The target is a K Homology domain-containing protein from Bacillota.

Target sequence: MEILDSMLSTIPASRGELSRYAPKILTMTINPDKIRDVIGPSGKQINKIIEDTGVKIDIEQDGTIFISSTEEDMNQKAKKKLLKIL

Starting nanobody, numbered sequentially along the chain: QVQLVESGGGSVQAGGSLRLSCAASGSTLSNYALAWFRQAPGKGREGVAVIGDRTYYADAVKGRFTISQDNAKNTLYLQMNSLKPEDTAMYYCAATLASLSPELLLRDEFFAYWGQGTQVTVSS

Computed backbone of the complex, before any changes:
Amino acid sequence: MEILDSMLSTIPASRGELSRYAPKILTMTINPDKIRDVIGPSGKQINKIIEDTGVKIDIEQDGTIFISSTEEDMNQKAKKKLLKIL
Amino acid sequence: QVQLVESGGGSVQAGGSLRLSCAASGSTLSNYALAWFRQAPGKGREGVAVIGDRTYYADAVKGRFTISQDNAKNTLYLQMNSLKPEDTAMYYCAATLASLSPELLLRDEFFAYWGQGTQVTVSS
């Protein structure tokens, strides 16, 4: 496929319900000094959170975290797990 | 969950080339950020190349090494050209689920899954 991010050349299997399947994005910010604590030793904490919730987690060097999935309740669950670490 | 096995290491003279492979099983590589790390004797383990949303390379290998992925074979590669004696090291492939900025992905402490390593030796 070519570039799905050019968007208009490929129709996904769920095309009739795109707004329902649009990812919901939750943003949170942490102290950058705490990034290591969130990730955990050998990445084990962050990988487990992703496995348990099915969300995507993006962590920027400045401490910005994006949590995204099609399920807002899973985004909130992942955020709660991250906050427990801090 | 994912298991990683490196191969393709060996001895080569300076200026030569090698291609390393990292075969994955138990899960598909497309779910992971992937990296090659290396460790020379008596030194810490350092990031070499990362593949995720885009590729990123350590300064010491830019222009000489290429990271790539073959989804059909569920395999990560490192093509190493113009090899130098200072490239001598044990090379590891590594995987993690989180999407991290490239600076973070060059640090080994953030990777959960590791292969056993393959030795690369470059002689003068």

All structures and outcomes here are computed rather than measured, so every statement about binding is a prediction drawn from a modeled interface.

F110Y, in the binder's CDR3, leaves predicted binding essentially unchanged. Phe110 rests against Arg36 and Ile39 on a target helix, while the tyrosine keeps only the Ile39 contact. Elsewhere, Asp53 in the binder's CDR2 comes close to the like-charged target Asp58. The retained aromatic ring seems to be enough, with no net benefit from the hydroxyl, and the starting design remains the parent.

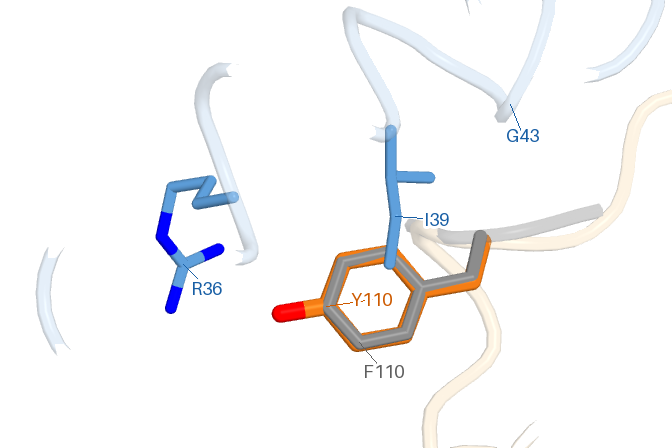
F110Y beside target Arg36, Ile39 and Gly43, with the old side chain in gray, the new one in orange and target residues in blue. These views use one predicted model apiece and draw its polar contacts as dashes; some don't hold up in repeat predictions, and the text doesn't count them.

A98R is computed to be unfavorable. Ala98 in CDR3 sits against the target's helical Ile46, a small nonpolar group meeting a hydrophobic surface. The arginine cannot be placed reliably, so its contacts are unknown. A long, charged side chain is plausibly a poor fit for this spot, and the parent keeps alanine.

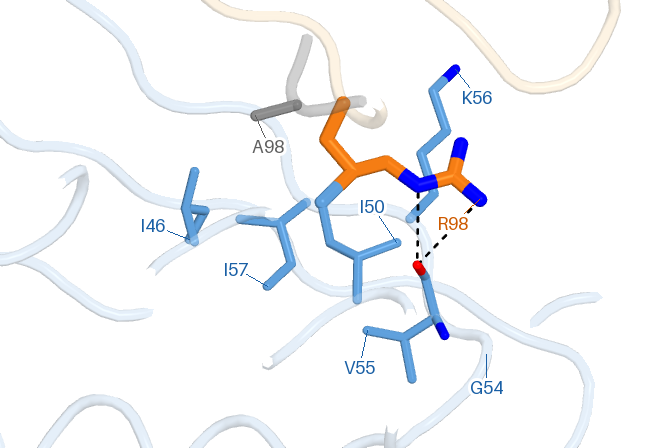
A98R with target Ile46, Ile50 and the stretch from Gly54 to Ile57.

With S99A, predicted binding stays about level. Binder Ser99 forms backbone-to-backbone hydrogen bonds with Ile57 and Ile59 on a target strand, and it also touches and hydrogen-bonds to Asp58. The model gives no dependable placement for the alanine. Since backbone pairing needs no hydroxyl, the serine side chain may contribute little, but the replacement offers no gain and is not kept.

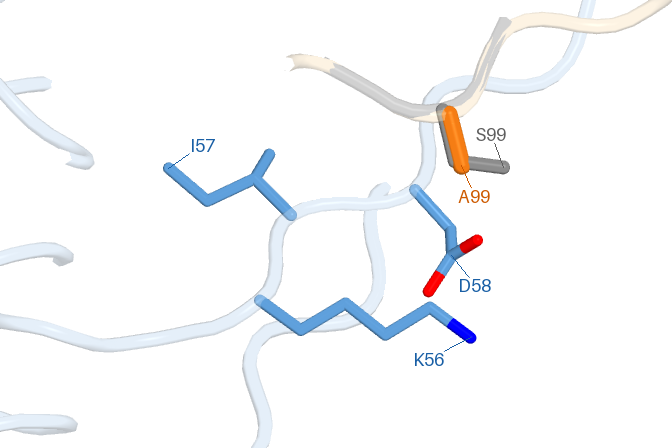
S99A alongside target Lys56, Ile57 and Asp58.

L100R weakens predicted binding. Binder Leu100 lies against Ile39 and Ile59, bridging the target's helix and strand with a branched hydrocarbon side chain. The arginine's position is uncertain. The likely cost is the exchange of a good hydrophobic match for a charge that neither isoleucine can compensate, so leucine stays.

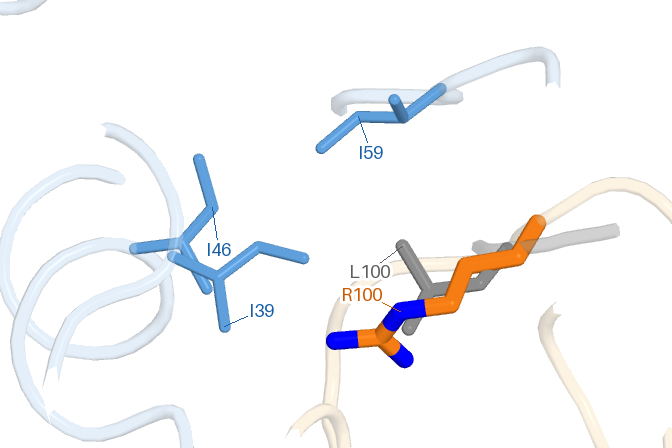
L100R among target Ile39, Ile46 and Ile59.

For E103L, the computed effect is neutral. Glu103 in CDR3 leans on Gln61 in a target loop without forming a salt bridge, and the leucine has no well-defined pose. The acidic group appears dispensable here, though a hydrophobic substitute earns nothing. The parent is unchanged.

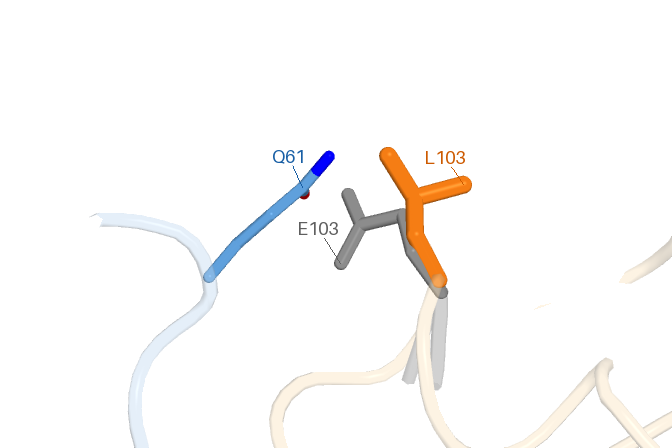
E103L next to target Gln61.

S101H makes no appreciable difference to predicted binding. Binder Ser101 continues the pairing along the target strand through a backbone hydrogen bond with Ile59. A histidine could in principle offer the same backbone groups, but its placement is too uncertain to tell whether it does. Serine is retained.

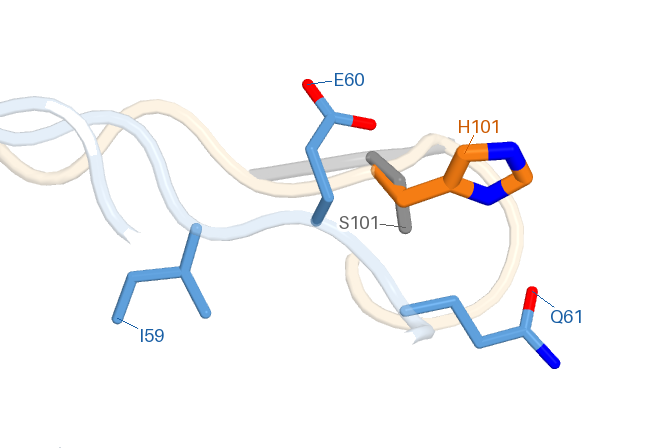
S101H with target Ile59, Glu60 and Gln61.

Predicted binding also holds steady with S99T. The binder's threonine preserves the backbone bonds to target Ile57 and Ile59 and still lies against Asp58, but it lacks serine's hydrogen bond to that aspartate. Together with the alanine variant, this suggests that the backbone pairing matters more than that bond. Threonine is not carried forward.

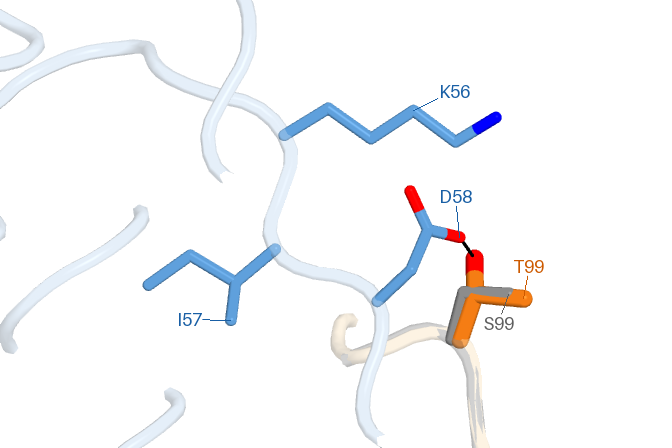
S99T beside target Lys56, Ile57 and Asp58.

L106Q is computed to be neither favorable nor unfavorable. Neither leucine nor glutamine at this CDR3 position makes lasting contact with the target, which probably explains the tolerance for a polar side chain. The backbone hydrogen bond between binder Ala112 and target Ser42 disappears in this variant, at no evident net cost. The parent keeps leucine.

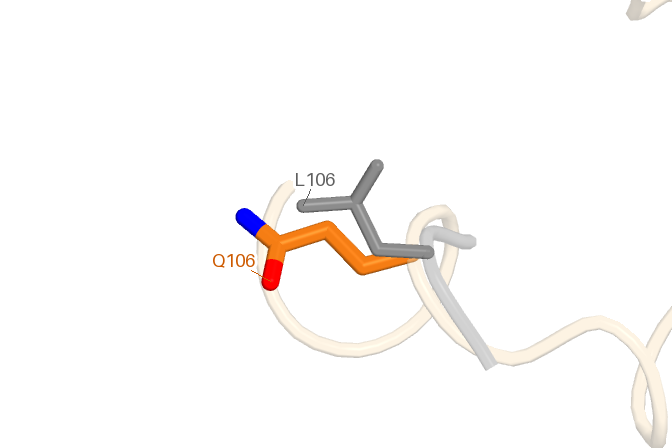
L106Q, with no target residue near enough to be drawn.

F111I makes predicted binding much stronger. Phe111 in CDR3 only grazes Ser42 and Gly43 in a target loop, and the isoleucine only grazes Ser42, so direct contact does not account for the gain. The new interactions arise elsewhere: binder Ser101 hydrogen-bonds to the backbone of target Gln61, and binder Leu104 meets the target's helical Ile35. One reading is that a smaller, beta-branched side chain lets CDR3 settle differently and brings other residues onto the target. This variant becomes the parent.

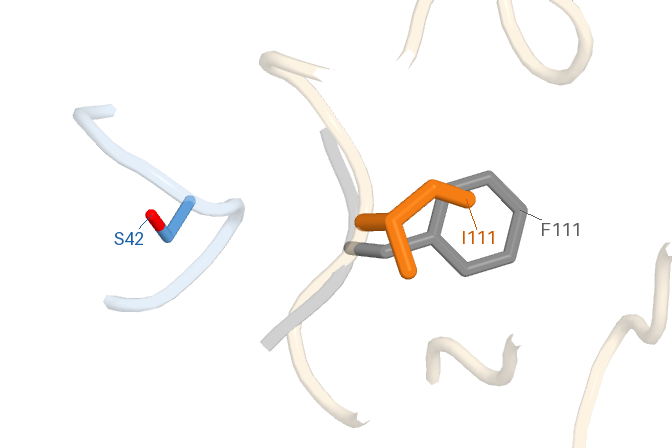
F111I near target Ser42.

A98Y, made on the Ile111 parent, is computed to be unfavorable. Where the binder's alanine touches just Ile46, the tyrosine spreads across target Ile39, Gly43, Ile46 and Ile50. At the same time, binder Thr96 loses its hydrogen bond to Asn47, and binder Leu97 loses both its backbone hydrogen bond to Asn47 and its contact with Glu51.

The ring appears to gain its own contacts by displacing its neighbors from the target helix. Arginine also weakens predicted binding at this position, which points to limited room, and alanine stays.

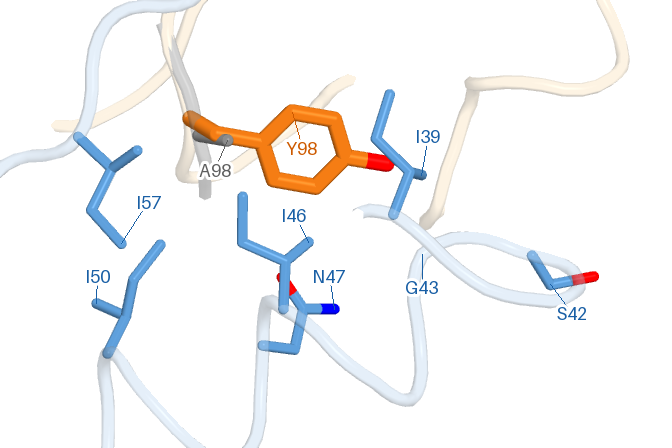
A98Y with target Ile39, Gly43, Ile46, Asn47, Ile50 and nearby residues.

With F110G, predicted binding is far weaker. Glycine removes the binder ring that covers target Arg36 and Ile39, and the model cannot settle on a position for the new residue. Lost hydrophobic contact and a more flexible CDR3 backbone could both contribute. Given that tyrosine is tolerated, a substantial side chain such as an aromatic ring seems important here. The parent retains phenylalanine.

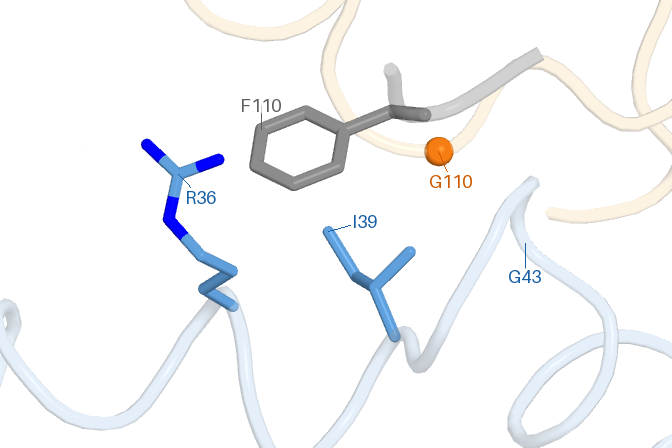
F110G beside target Arg36, Ile39 and Gly43.

S99N is computed to be favorable. The binder's asparagine makes the same kinds of contact as serine: backbone bonds with target Ile57 and Ile59, plus a hydrogen bond and close contact with Asp58. The contacts therefore do not explain the improvement. The longer, neutral amide may meet the aspartate with better geometry, although that is conjecture. Asn99 joins Ile111 in the parent.

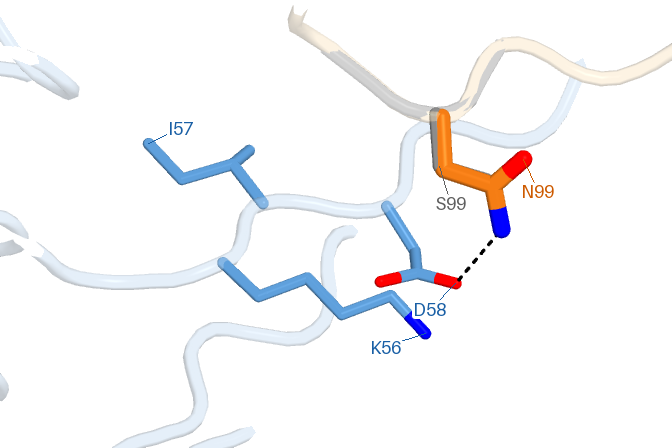
S99N alongside target Lys56, Ile57 and Asp58.

S101R sharply weakens predicted binding. In this parent, binder Ser101 pairs with the backbone of target Ile59, sits against Glu60 and hydrogen-bonds to the backbone of Gln61. No trustworthy pose emerges for the arginine, and any attraction to the acidic Glu60 is evidently not enough.

A long side chain may disrupt the close fit that serine achieves. The neutral result for histidine comes from the starting design, which lacks the Gln61 bond, so the difference could reflect the parent as well as the side chain. Serine stays.

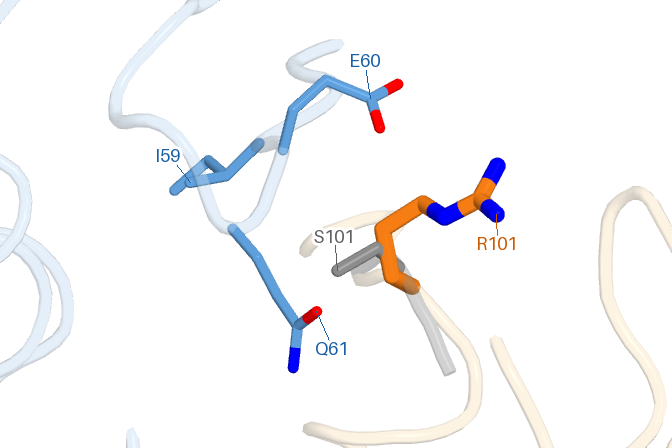
S101R with target Ile59, Glu60 and Gln61.

Predicted binding is stronger with A112P. By this stage, Ala112 in CDR3 only brushes target Ser42 and Asn47, whereas the proline sits firmly against Gly43 and Asn47. Binder Tyr113 recovers the hydrogen bond to target Glu51 seen in the starting design, while binder Leu97 no longer rests against Asn47.

Proline's ring probably fills the space where the target's loop meets its helix, and it may also stiffen this end of CDR3. It cannot donate a backbone hydrogen bond, but the parent's alanine has already lost its backbone bond with Ser42, so there seems little to give up. The replacement is carried forward with Asn99 and Ile111.

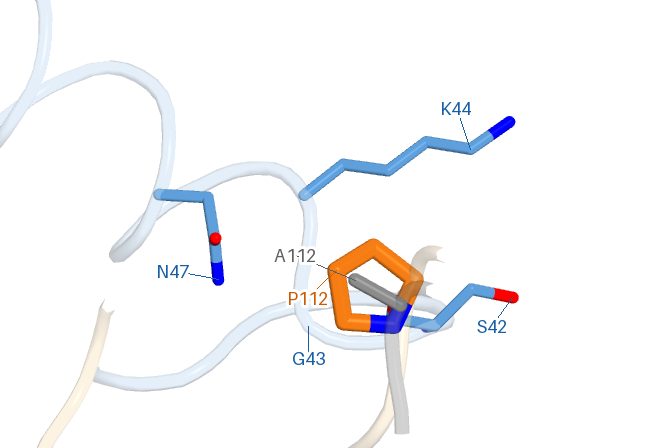
A112P with target Ser42, Gly43, Lys44 and Asn47.

N99E leaves predicted binding about where it is. The binder's glutamate keeps the backbone bonds with target Ile57 and Ile59 and lies against both Lys56 and Asp58. It gives up asparagine's hydrogen bond to Asp58 and puts a negative charge near that aspartate. Meanwhile, binder Asp53 gains a salt bridge with target Lys56. These gains and losses may roughly cancel, and the parent keeps asparagine.

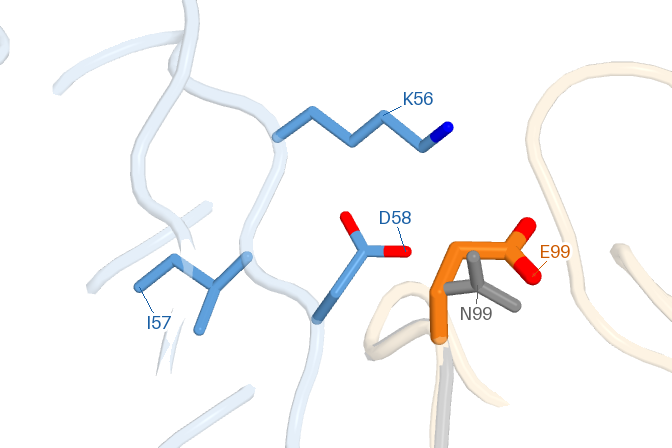
N99E beside target Lys56, Ile57 and Asp58.

F110Y, now on the parent carrying Asn99, Ile111 and Pro112, is computed to be neutral. This time the tyrosine preserves both of phenylalanine's contacts, with target Arg36 and Ile39, and binder Asn99 picks up a contact with target Lys56. The matching outcome on two different parents suggests that the ring does the work and the hydroxyl adds little. Phenylalanine is retained.

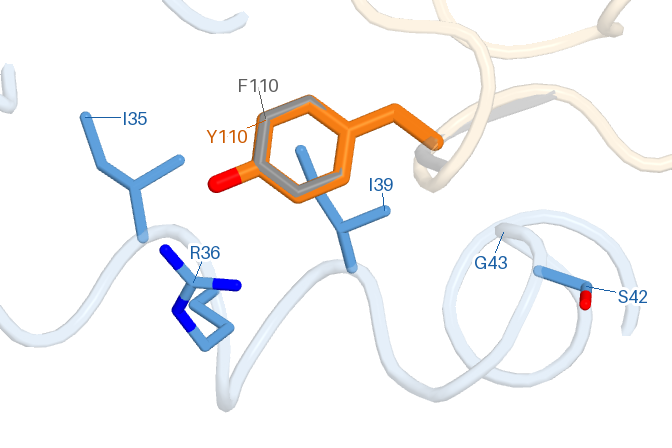
F110Y with target Ile35, Arg36, Ile39, Ser42 and Gly43.

The best design overall combines S99N, F111I and A112P, and its predicted binding is much stronger than that of the starting nanobody, with a confidently modeled interface.

Final sequence: QVQLVESGGGSVQAGGSLRLSCAASGSTLSNYALAWFRQAPGKGREGVAVIGDRTYYADAVKGRFTISQDNAKNTLYLQMNSLKPEDTAMYYCAATLANLSPELLLRDEFIPYWGQGTQVTVSS

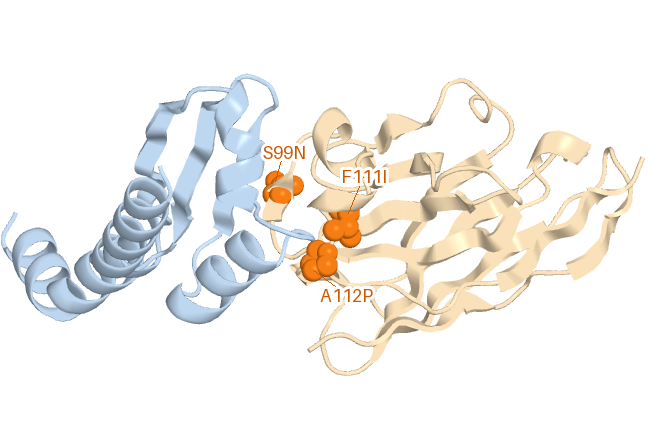
The whole final complex, with the target in pale blue, the binder in pale orange and the side chains that differ from the start as orange spheres.

For this target, the predictions favor a CDR3 that pairs its backbone with the exposed strand and lays nonpolar side chains on the adjoining helices. Binder positions 99 and 101 provide the pairing with target Ile57 and Ile59. Position 99 accepts several side chains, with asparagine improving on serine and glutamate performing about as well as asparagine. Position 101 is best left as a small serine that can reach the target's Gln61 backbone.

The favored hydrophobic contacts come from a small Ala98 against target Ile46, Leu100 between target Ile39 and Ile59, and an aromatic ring at 110 over target Arg36 and Ile39. Isoleucine at 111 brings a large predicted gain, apparently indirectly, as binder Leu104 comes to rest on target Ile35. Proline at 112 is favored against target Gly43 and Asn47.

Around this core, the modeled interface holds hydrogen bonds from binder Thr96 and Leu97 to target Asn47 and from binder Tyr113 to target Glu51, along with a salt bridge from binder Glu109 to target Arg36. None of these binder residues is replaced in any variant, so their individual worth is untested. The same is true of binder Asp53 and Arg107, which remain near like charges on target Asp58 and Arg36. Binder positions 103 and 106 each tolerate the replacement tried.

The predictions argue against arginine at binder positions 98, 100 and 101, against a bulky ring at 98 even when it touches more of the target, and against stripping away the side chain at 110.